A minibinder against a DUF5625 family protein

The binder covered a mixed surface on a DUF5625 family protein from an unclassified Symbiopectobacterium: a helix bearing aromatic and basic side chains, the loop after it, an adjoining stretch of β-sheet and the C-terminal tail.

Target sequence: MIIATVITWLRYRKNKMILLACFWLVACTEPLHLYQPIDVTRAGQTARFDFKIHTKGDYRFALLFDTGSDFNERRRRFNIFGEQDERGVALTVSLVIVKDGHVFFDEKIKSIGTEWTQHIRYEGKEINTAVRNLNILTLPPGNYQATVSPLSDTPEFNGILSFFDVDFFNPKI

Starting binder, 66 residues: ERIYEVLSVEKGRDDDGELLAEVLMRDEETGREFYFFFPIPDEDFDVDKYLKEVLGPSGVKRRRRR

In silico complex, binder last:
């Protein structure tokens, strides 16, 4: 009985230590989410992120467009972005991703339409944005540099606050 | 069964004078939001009734935000 009690108590302590370790591992994981303005209206404009990936996972690279403040402006902008039955105005962009000094991804992407609406905070304001996914990539841990650049002029987007975005992508749905 | 929450409904005319409804909806499962625009015959058009017909009674919810 005494030996069995000691063994049970030691197993109990081991289980508690395992639970605490799992709790600490979860607390150390923080999702990546970066966004910055980009001028999508003129070829050669650029936006670049320098970031570190600690956890292998799926990461989404996207363009975000401010939907505007009133009905008429939102209607007009969604004709540009595209919605259900309308493709909208295409943006052809270069997306280049360098990992630890080596090119990891280098593609030209024709971006058209709207995936969903995403809220972001920018300069103290809440902004409702239309989302265009450029790509979703599995990224191993490492140091990354991601650059997006329009490859043609797209004046239809004049006056529309636009962003380059990268975030940890949870496909759960 | 897909359930959408209606967040806002607005009616207005586009630049061509066409009367439209704008609906902002949230997919309850994913939390993703979507704008929809569709023509309506007049400003008295019952958008909530129409959405229930298109998506089914159990597919659309309207909730008050606090």
């Amino acid at each position: 009985m005494i030996i069995a009690t000691v063994i049970t108590w030691l197993r109990y302590r081991k289980n508690k230590m395992i639970l605490l370790a799992c709790f600490w591992l979860v607390a150390c994981t923080e999702p990546l989410h970066l966004y910055q303005p980009i001028d999508v209206t003129r070829a050669g404009q650029t936006a670049r992120f320098d970031f570190k990936i600690h956890t292998k996972g799926d990461y989404r690279f996207a363009l975000l467009f401010d939907t505007g403040s009133d009905f008429n402006e939102r209607r007009r902008r969604f004709n540009i972005f595209g919605e259900q039955d309308e493709r909208g105005v295409a943006l052809t962009v270069s997306l280049v991703i360098v990992k630890d000094g080596h090119v990891f991804f280098d593609e030209k992407i024709k971006s058209i339409g709207t995936e969903w609406t995403q809220h972001i905070r920018y300069e103290g304001k809440e902004i409702n944005t239309a989302v265009r996914n450029l790509n979703i990539l599995t990224l191993p841990p490492g140091n990354y540099q991601a650059t997006v650049s329009p490859l043609s002029d797209t004046p239809e987007f004049n006056g529309i606050l636009s962003f380059f975005d990268v975030d940890f992508f949870n496909p759960k749905i | 069964e897909r359930i959408y929450e209606v967040l806002s409904v607005e009616k207005g005319r586009d630049d061509d004078g066409e009367l439209l409804a704008e609906v902002l909806m949230r997919d309850e499962e994913t939390g993703r939001e979507f704008y929809f625009f569709f023509p309506i015959p007049d400003e008295d058009f019952d958008v909530d009734k129409y959405l229930k017909e298109v998506l089914g009674p159990s597919g659309v919810k309207r909730r008050r935000r606090r």

In the starting model, three binder strands lay across this surface. The binder's Glu10, Asp14, Leu20, Glu22, Tyr35 and Phe37 met the target helix around Phe71, Arg74, Arg75 and Phe78. The binder's third strand also ran beside target Trp116 and Thr117, and the loop before it reached Ile173 in the tail.

All structures and outcomes here were computed, and none was checked by experiment. Every mutation was in the binder, and each variant was built on and compared with the reference, the best design up to that point.

Variant 1. K11E + E22G ranked about level with the starting design. Glu22, on the second strand, had rested against target Phe71 and Arg74 and formed a salt bridge with the arginine, whereas glycine only grazed Phe71. Position 11 stayed peripheral with either charge. The binder shifted, bringing its Leu20 and Phe37 against Phe71 and breaking the hydrogen bond from its Tyr35 to target Asn128. The new packing may have offset the losses. Neither mutation was kept.

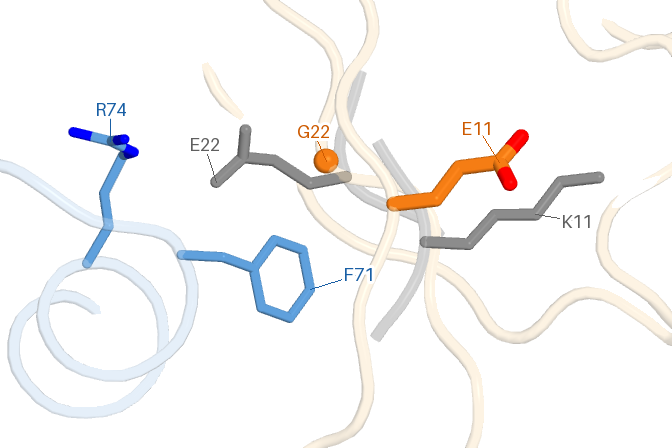
E22G and K11E near target Phe71 and Arg74, with old side chains in gray, new ones in orange and target residues in blue. Here and below, any dashes link polar atoms that lie close in one sampled model; only those that persist from model to model count as bonds in the text.

Variant 2. R13M + F36R was predicted to stabilize the complex and became the reference. On the third strand, Phe36 had only brushed target Gln84, but arginine hydrogen-bonded to it and formed a salt bridge with Asp85, a natural fit for a polar, acidic loop. Met13, like the arginine before it, skimmed target Phe71 and Asn72. Hydrogen bonds involving the backbone also appeared from binder Thr30, Arg32 and Glu33 to target Ile173, Asn170 and Thr117, respectively. The gain could not be assigned to either mutation alone.

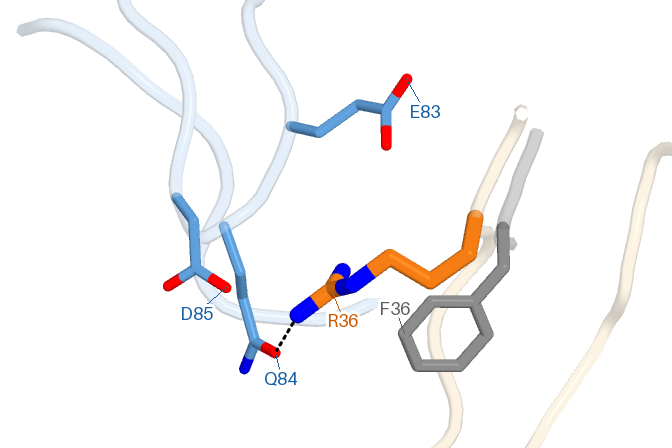
F36R beside target Glu83, Gln84 and Asp85.

Variant 3. K11V + R36F ranked far worse and was discarded. Restoring phenylalanine removed the bonds to target Gln84 and Asp85 and left position 36 without a stable partner. Val11 remained as marginal to Phe71 as lysine had been. Binder Thr30 and Arg32 also lost their hydrogen bonds to the target's tail, so the decline may have reflected a loosening that extended beyond the mutated sites.

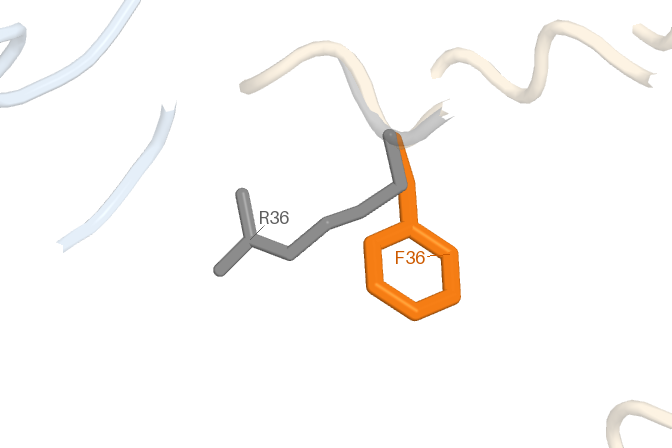
R36F, with the old binder laid onto the new pose and no target residue near enough to be drawn.

Variant 4. E22D + E29Y was expected to be a much weaker binder and was dropped. The shorter Asp22 kept the salt bridge to target Arg74 and the contact with Phe71, but no longer lay against the arginine. In the binder loop, Tyr29 made only the glancing contact with target Lys172 that glutamate had made. The hydrogen bonds to Ile173 and Asn170 disappeared, as did one to Thr117. Keeping the charge at position 22 had therefore not been enough to preserve the interface in this pairing.

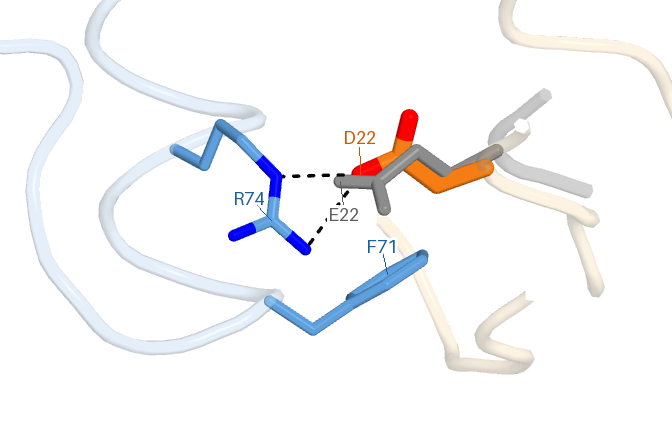
E22D next to target Phe71 and Arg74.

Variant 5. E33T + F38L ranked better, and both mutations were carried forward in the new reference. Thr33 kept the backbone pairing with target Thr117 and added a side-chain hydrogen bond to it. Threonine favors β-strands, and its short hydroxyl-bearing side chain is well placed to reach a neighboring strand. Neither phenylalanine nor leucine at position 38 made lasting contact with the target, so any contribution there was probably indirect.

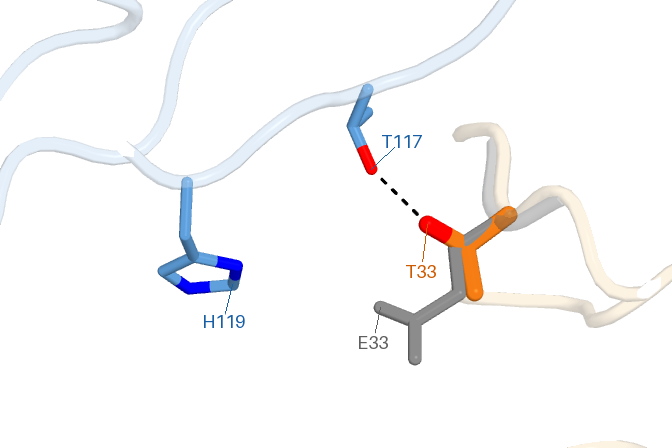
E33T alongside target Thr117 and His119.

Variant 6. E10D + D15Q left the ranking essentially unchanged and was not adopted. Shortening Glu10 on the first strand cost its salt bridge to target Arg74 and most of its contact with Phe71. Gln15 gave up the faint loop contact that aspartate had with target Arg76. Meanwhile, binder Arg36 regained the salt bridge to Asp85, which was absent from the current reference model. That may have compensated, or Glu22 may have been a sufficient partner for Arg74.

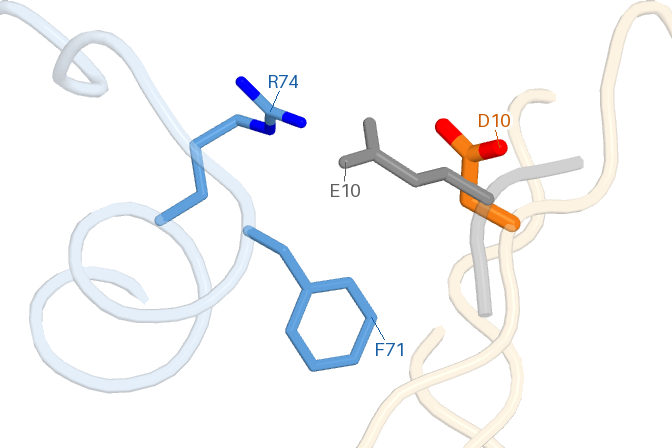
E10D near target Phe71 and Arg74.

Variant 7. M13Q + G31A was predicted to destabilize the complex, so the reference stayed. Gln13 skimmed target Phe71 and Asn72 just as methionine had, and Ala31 stayed at the fringe of Ile173. The contacts did not explain the decline. A preference for a nonpolar residue at 13, or for glycine's backbone freedom at the start of the third strand, was possible but unproven.

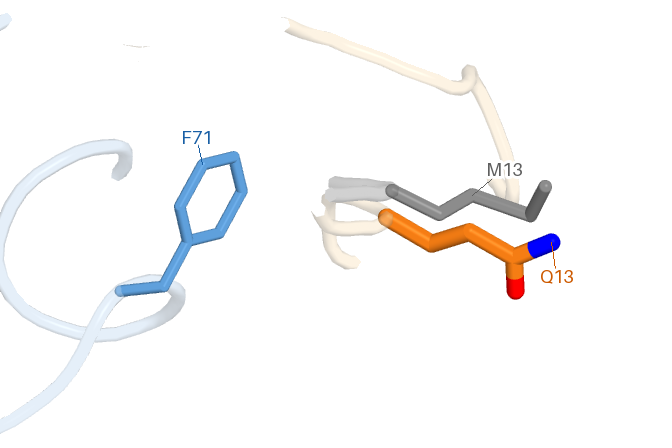
M13Q near target Phe71.

Variant 8. G12A + F37L ranked far worse and was set aside. The model could no longer place the binder reliably, so no new contacts could be read. Phe37 had nestled among target Arg74, Arg75, Phe78 and Glu83, where a flat ring can meet both another aromatic and the long arginine side chains. Leucine may have filled that site poorly, although the added methyl group at position 12, close to target Phe71, could also have interfered.

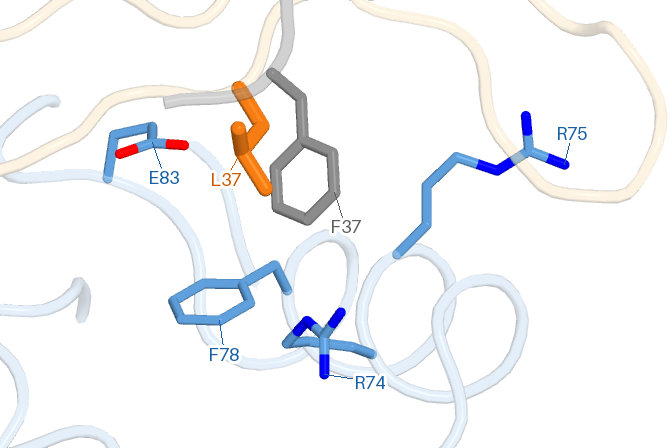
F37L with target Arg74, Arg75, Phe78 and Glu83.

Variant 9. Y35S + F37A was expected to be a far weaker binder and was not kept. Again the binder's position was uncertain. Tyr35 had lain against target Arg74, Phe78 and Thr117 while hydrogen-bonding to Asn128, linking the helix to the sheet. Serine retained a hydroxyl without the same reach, and alanine removed the neighboring ring at 37. Together they probably stripped out the central packing surface.

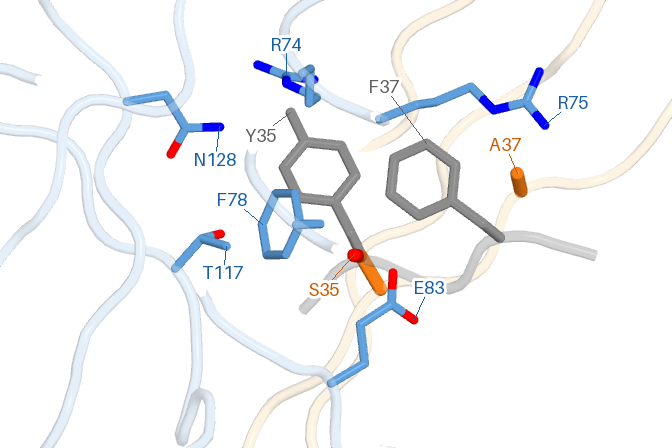
Y35S and F37A with target Arg74, Arg75, Phe78, Glu83, Thr117 and Asn128.

Variant 10. K11E + F37Y ranked worse and was rejected. Tyr37 kept its place against target Arg75, Phe78 and Glu83 and gained a hydrogen bond to Glu83 involving the backbone, but it lost contact with Arg74. Glu11 remained at the edge of Phe71. Since K11E had also appeared in the neutral variant 1, suspicion fell more on the tyrosine, whose hydroxyl may have displaced the ring, though neither variant isolated the cause.

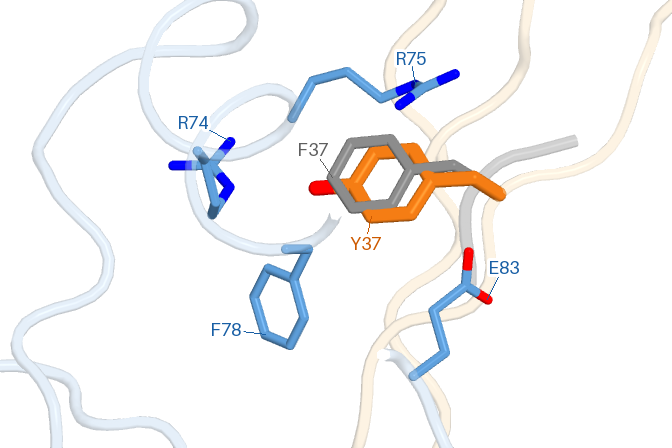
F37Y among target Arg74, Arg75, Phe78 and Glu83.

Variant 11. D15S + R32H was predicted to destabilize the complex sharply and went no further. Arg32 had stretched across target Trp116 and Ile173 and hydrogen-bonded to the backbone of Asn170. The shorter histidine kept only Trp116, and binder Thr30 lost its backbone pairing with Ile173. Ser15 lost the slight contact with target Arg76, a loss tolerated in variant 6. Release of the tail seemed the likelier cause, and a renewed salt bridge from binder Arg36 to Asp85 did not make up for it.

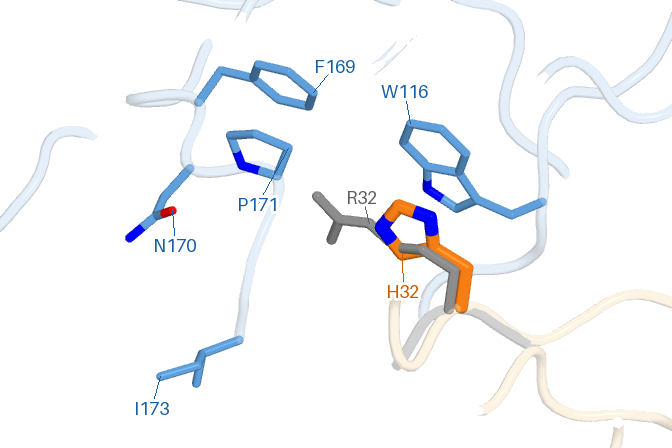
R32H with target Trp116, Phe169, Asn170, Pro171 and Ile173.

Variant 12. T33E + R36F ranked about the same as the reference, which was retained. Glu33 preserved the backbone pairing with target Thr117 but lacked threonine's side-chain bond. Phe36 lost the hydrogen bond and packing with Gln84 and merely brushed Glu83. These polar contacts thus appeared dispensable here. Unlike in variant 3, the hydrogen bonds to the tail survived R36F. This variant differed from the start only by R13M + F38L, hinting that those mutations mattered more than their contacts suggested.

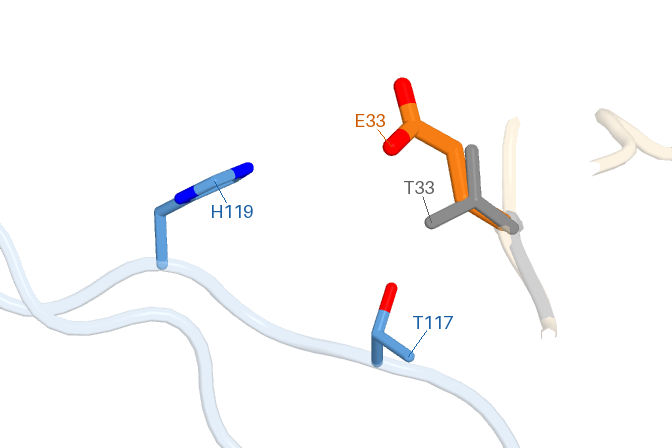
T33E beside target Thr117 and His119.

Variant 13. G12V + E22M was expected to be a weaker binder and was not taken up. Val12 made new contacts with target Phe71 and Arg75, and Met22 kept the packing against Phe71 and Arg74 without the salt bridge. Binder Glu10 also lost its salt bridge to Arg74, and Phe37 lost touch with that residue. Variants 1 and 6 had each spared one of the glutamate bridges, so leaving Arg74 with neither may have outweighed the added nonpolar contact.

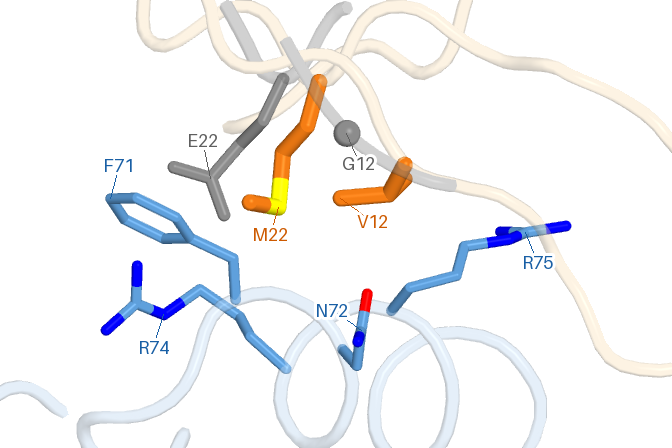
E22M and G12V with target Phe71, Asn72, Arg74 and Arg75.

Variant 14. E10W + F37I ranked much worse and was abandoned, with no dependable binding arrangement in the model. Tryptophan put a bulky, uncharged ring where Glu10 had met target Phe71 and paired with Arg74. Isoleucine replaced the flat ring at 37 with a branched side chain. Either could have been responsible, but the result matched the other variants that lacked an aromatic residue at 37.

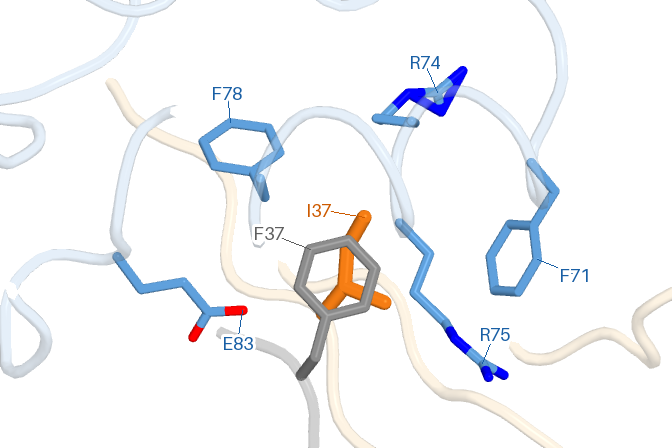
F37I with target Phe71, Arg74, Arg75, Phe78 and Glu83.

Variant 15. R32S + Y35H was predicted to destabilize the complex greatly and was discarded. Ser32 hardly reached target Trp116 and Ile173 and lost the bond to Asn170. His35 still met Phe78 but gave up Arg74, Thr117 and Asn128, hydrogen-bonding to Glu83 instead. Binder Glu18 gained a salt bridge to Arg75, and Phe37 gained contact with Phe71. These additions on the helix apparently could not replace the hold on the sheet and tail.

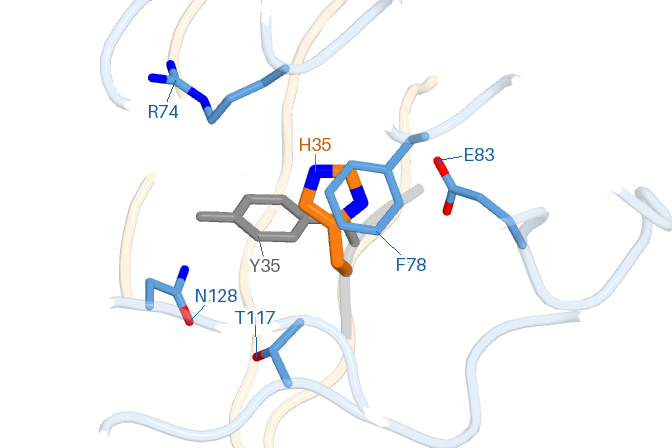
Y35H with target Arg74, Phe78, Glu83, Thr117 and Asn128.

Variant 16. D14E + F34G ranked far worse, leaving the reference in place. Aspartate at 14 had only grazed target Arg75 in the reference, while the longer glutamate lay against it and formed a salt bridge. Gly34, however, lost phenylalanine's packing against target Gln84 and only skirted Thr117. Glycine is a poor strand former, so it may also have loosened the segment carrying Thr33 and Tyr35, masking any benefit from Glu14.

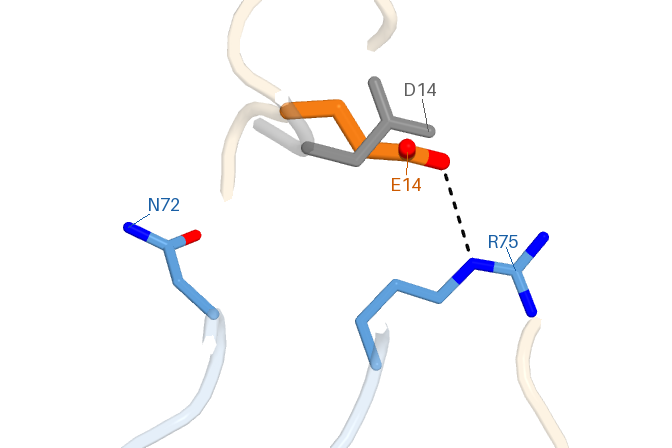
D14E near target Asn72 and Arg75.

The best design overall was variant 5, carrying R13M + E33T + F36R + F38L. It ranked far better than the start, and its interface was predicted with confidence.

Final binder: ERIYEVLSVEKGMDDDGELLAEVLMRDEETGRTFYRFLPIPDEDFDVDKYLKEVLGPSGVKRRRRR

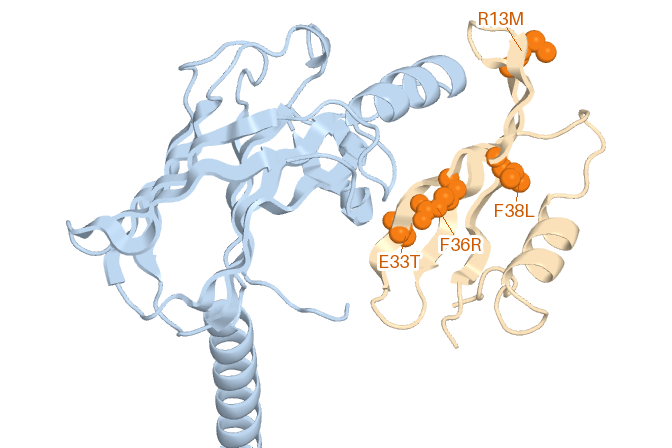
The whole final complex, with the target in pale blue, the binder in pale orange and the side chains that differ from the start as orange spheres.

Although mutations always came in pairs, the predictions favored a binder whose third strand carried the interface. They favored phenylalanine at 37 against target Arg74, Arg75 and Phe78, and tyrosine at 35 spanning the helix, Thr117 and Asn128. They also favored a long arginine at 32 across Trp116 and the tail, supported by backbone pairing from binder positions 30 and 33 to target Ile173 and Thr117. On the other strands, they favored at least one glutamate, at 10 or 22, paired with Arg74. Thr33 and Arg36 supplied suitable polar contacts but were replaceable in one variant, while Met13 and Leu38 accompanied the gains without a clear contact-based reason. The changes to avoid, by these predictions, were shortening side chains at 32, 35 or 37, placing glycine at 34, adding bulk at 12 and releasing the target's tail.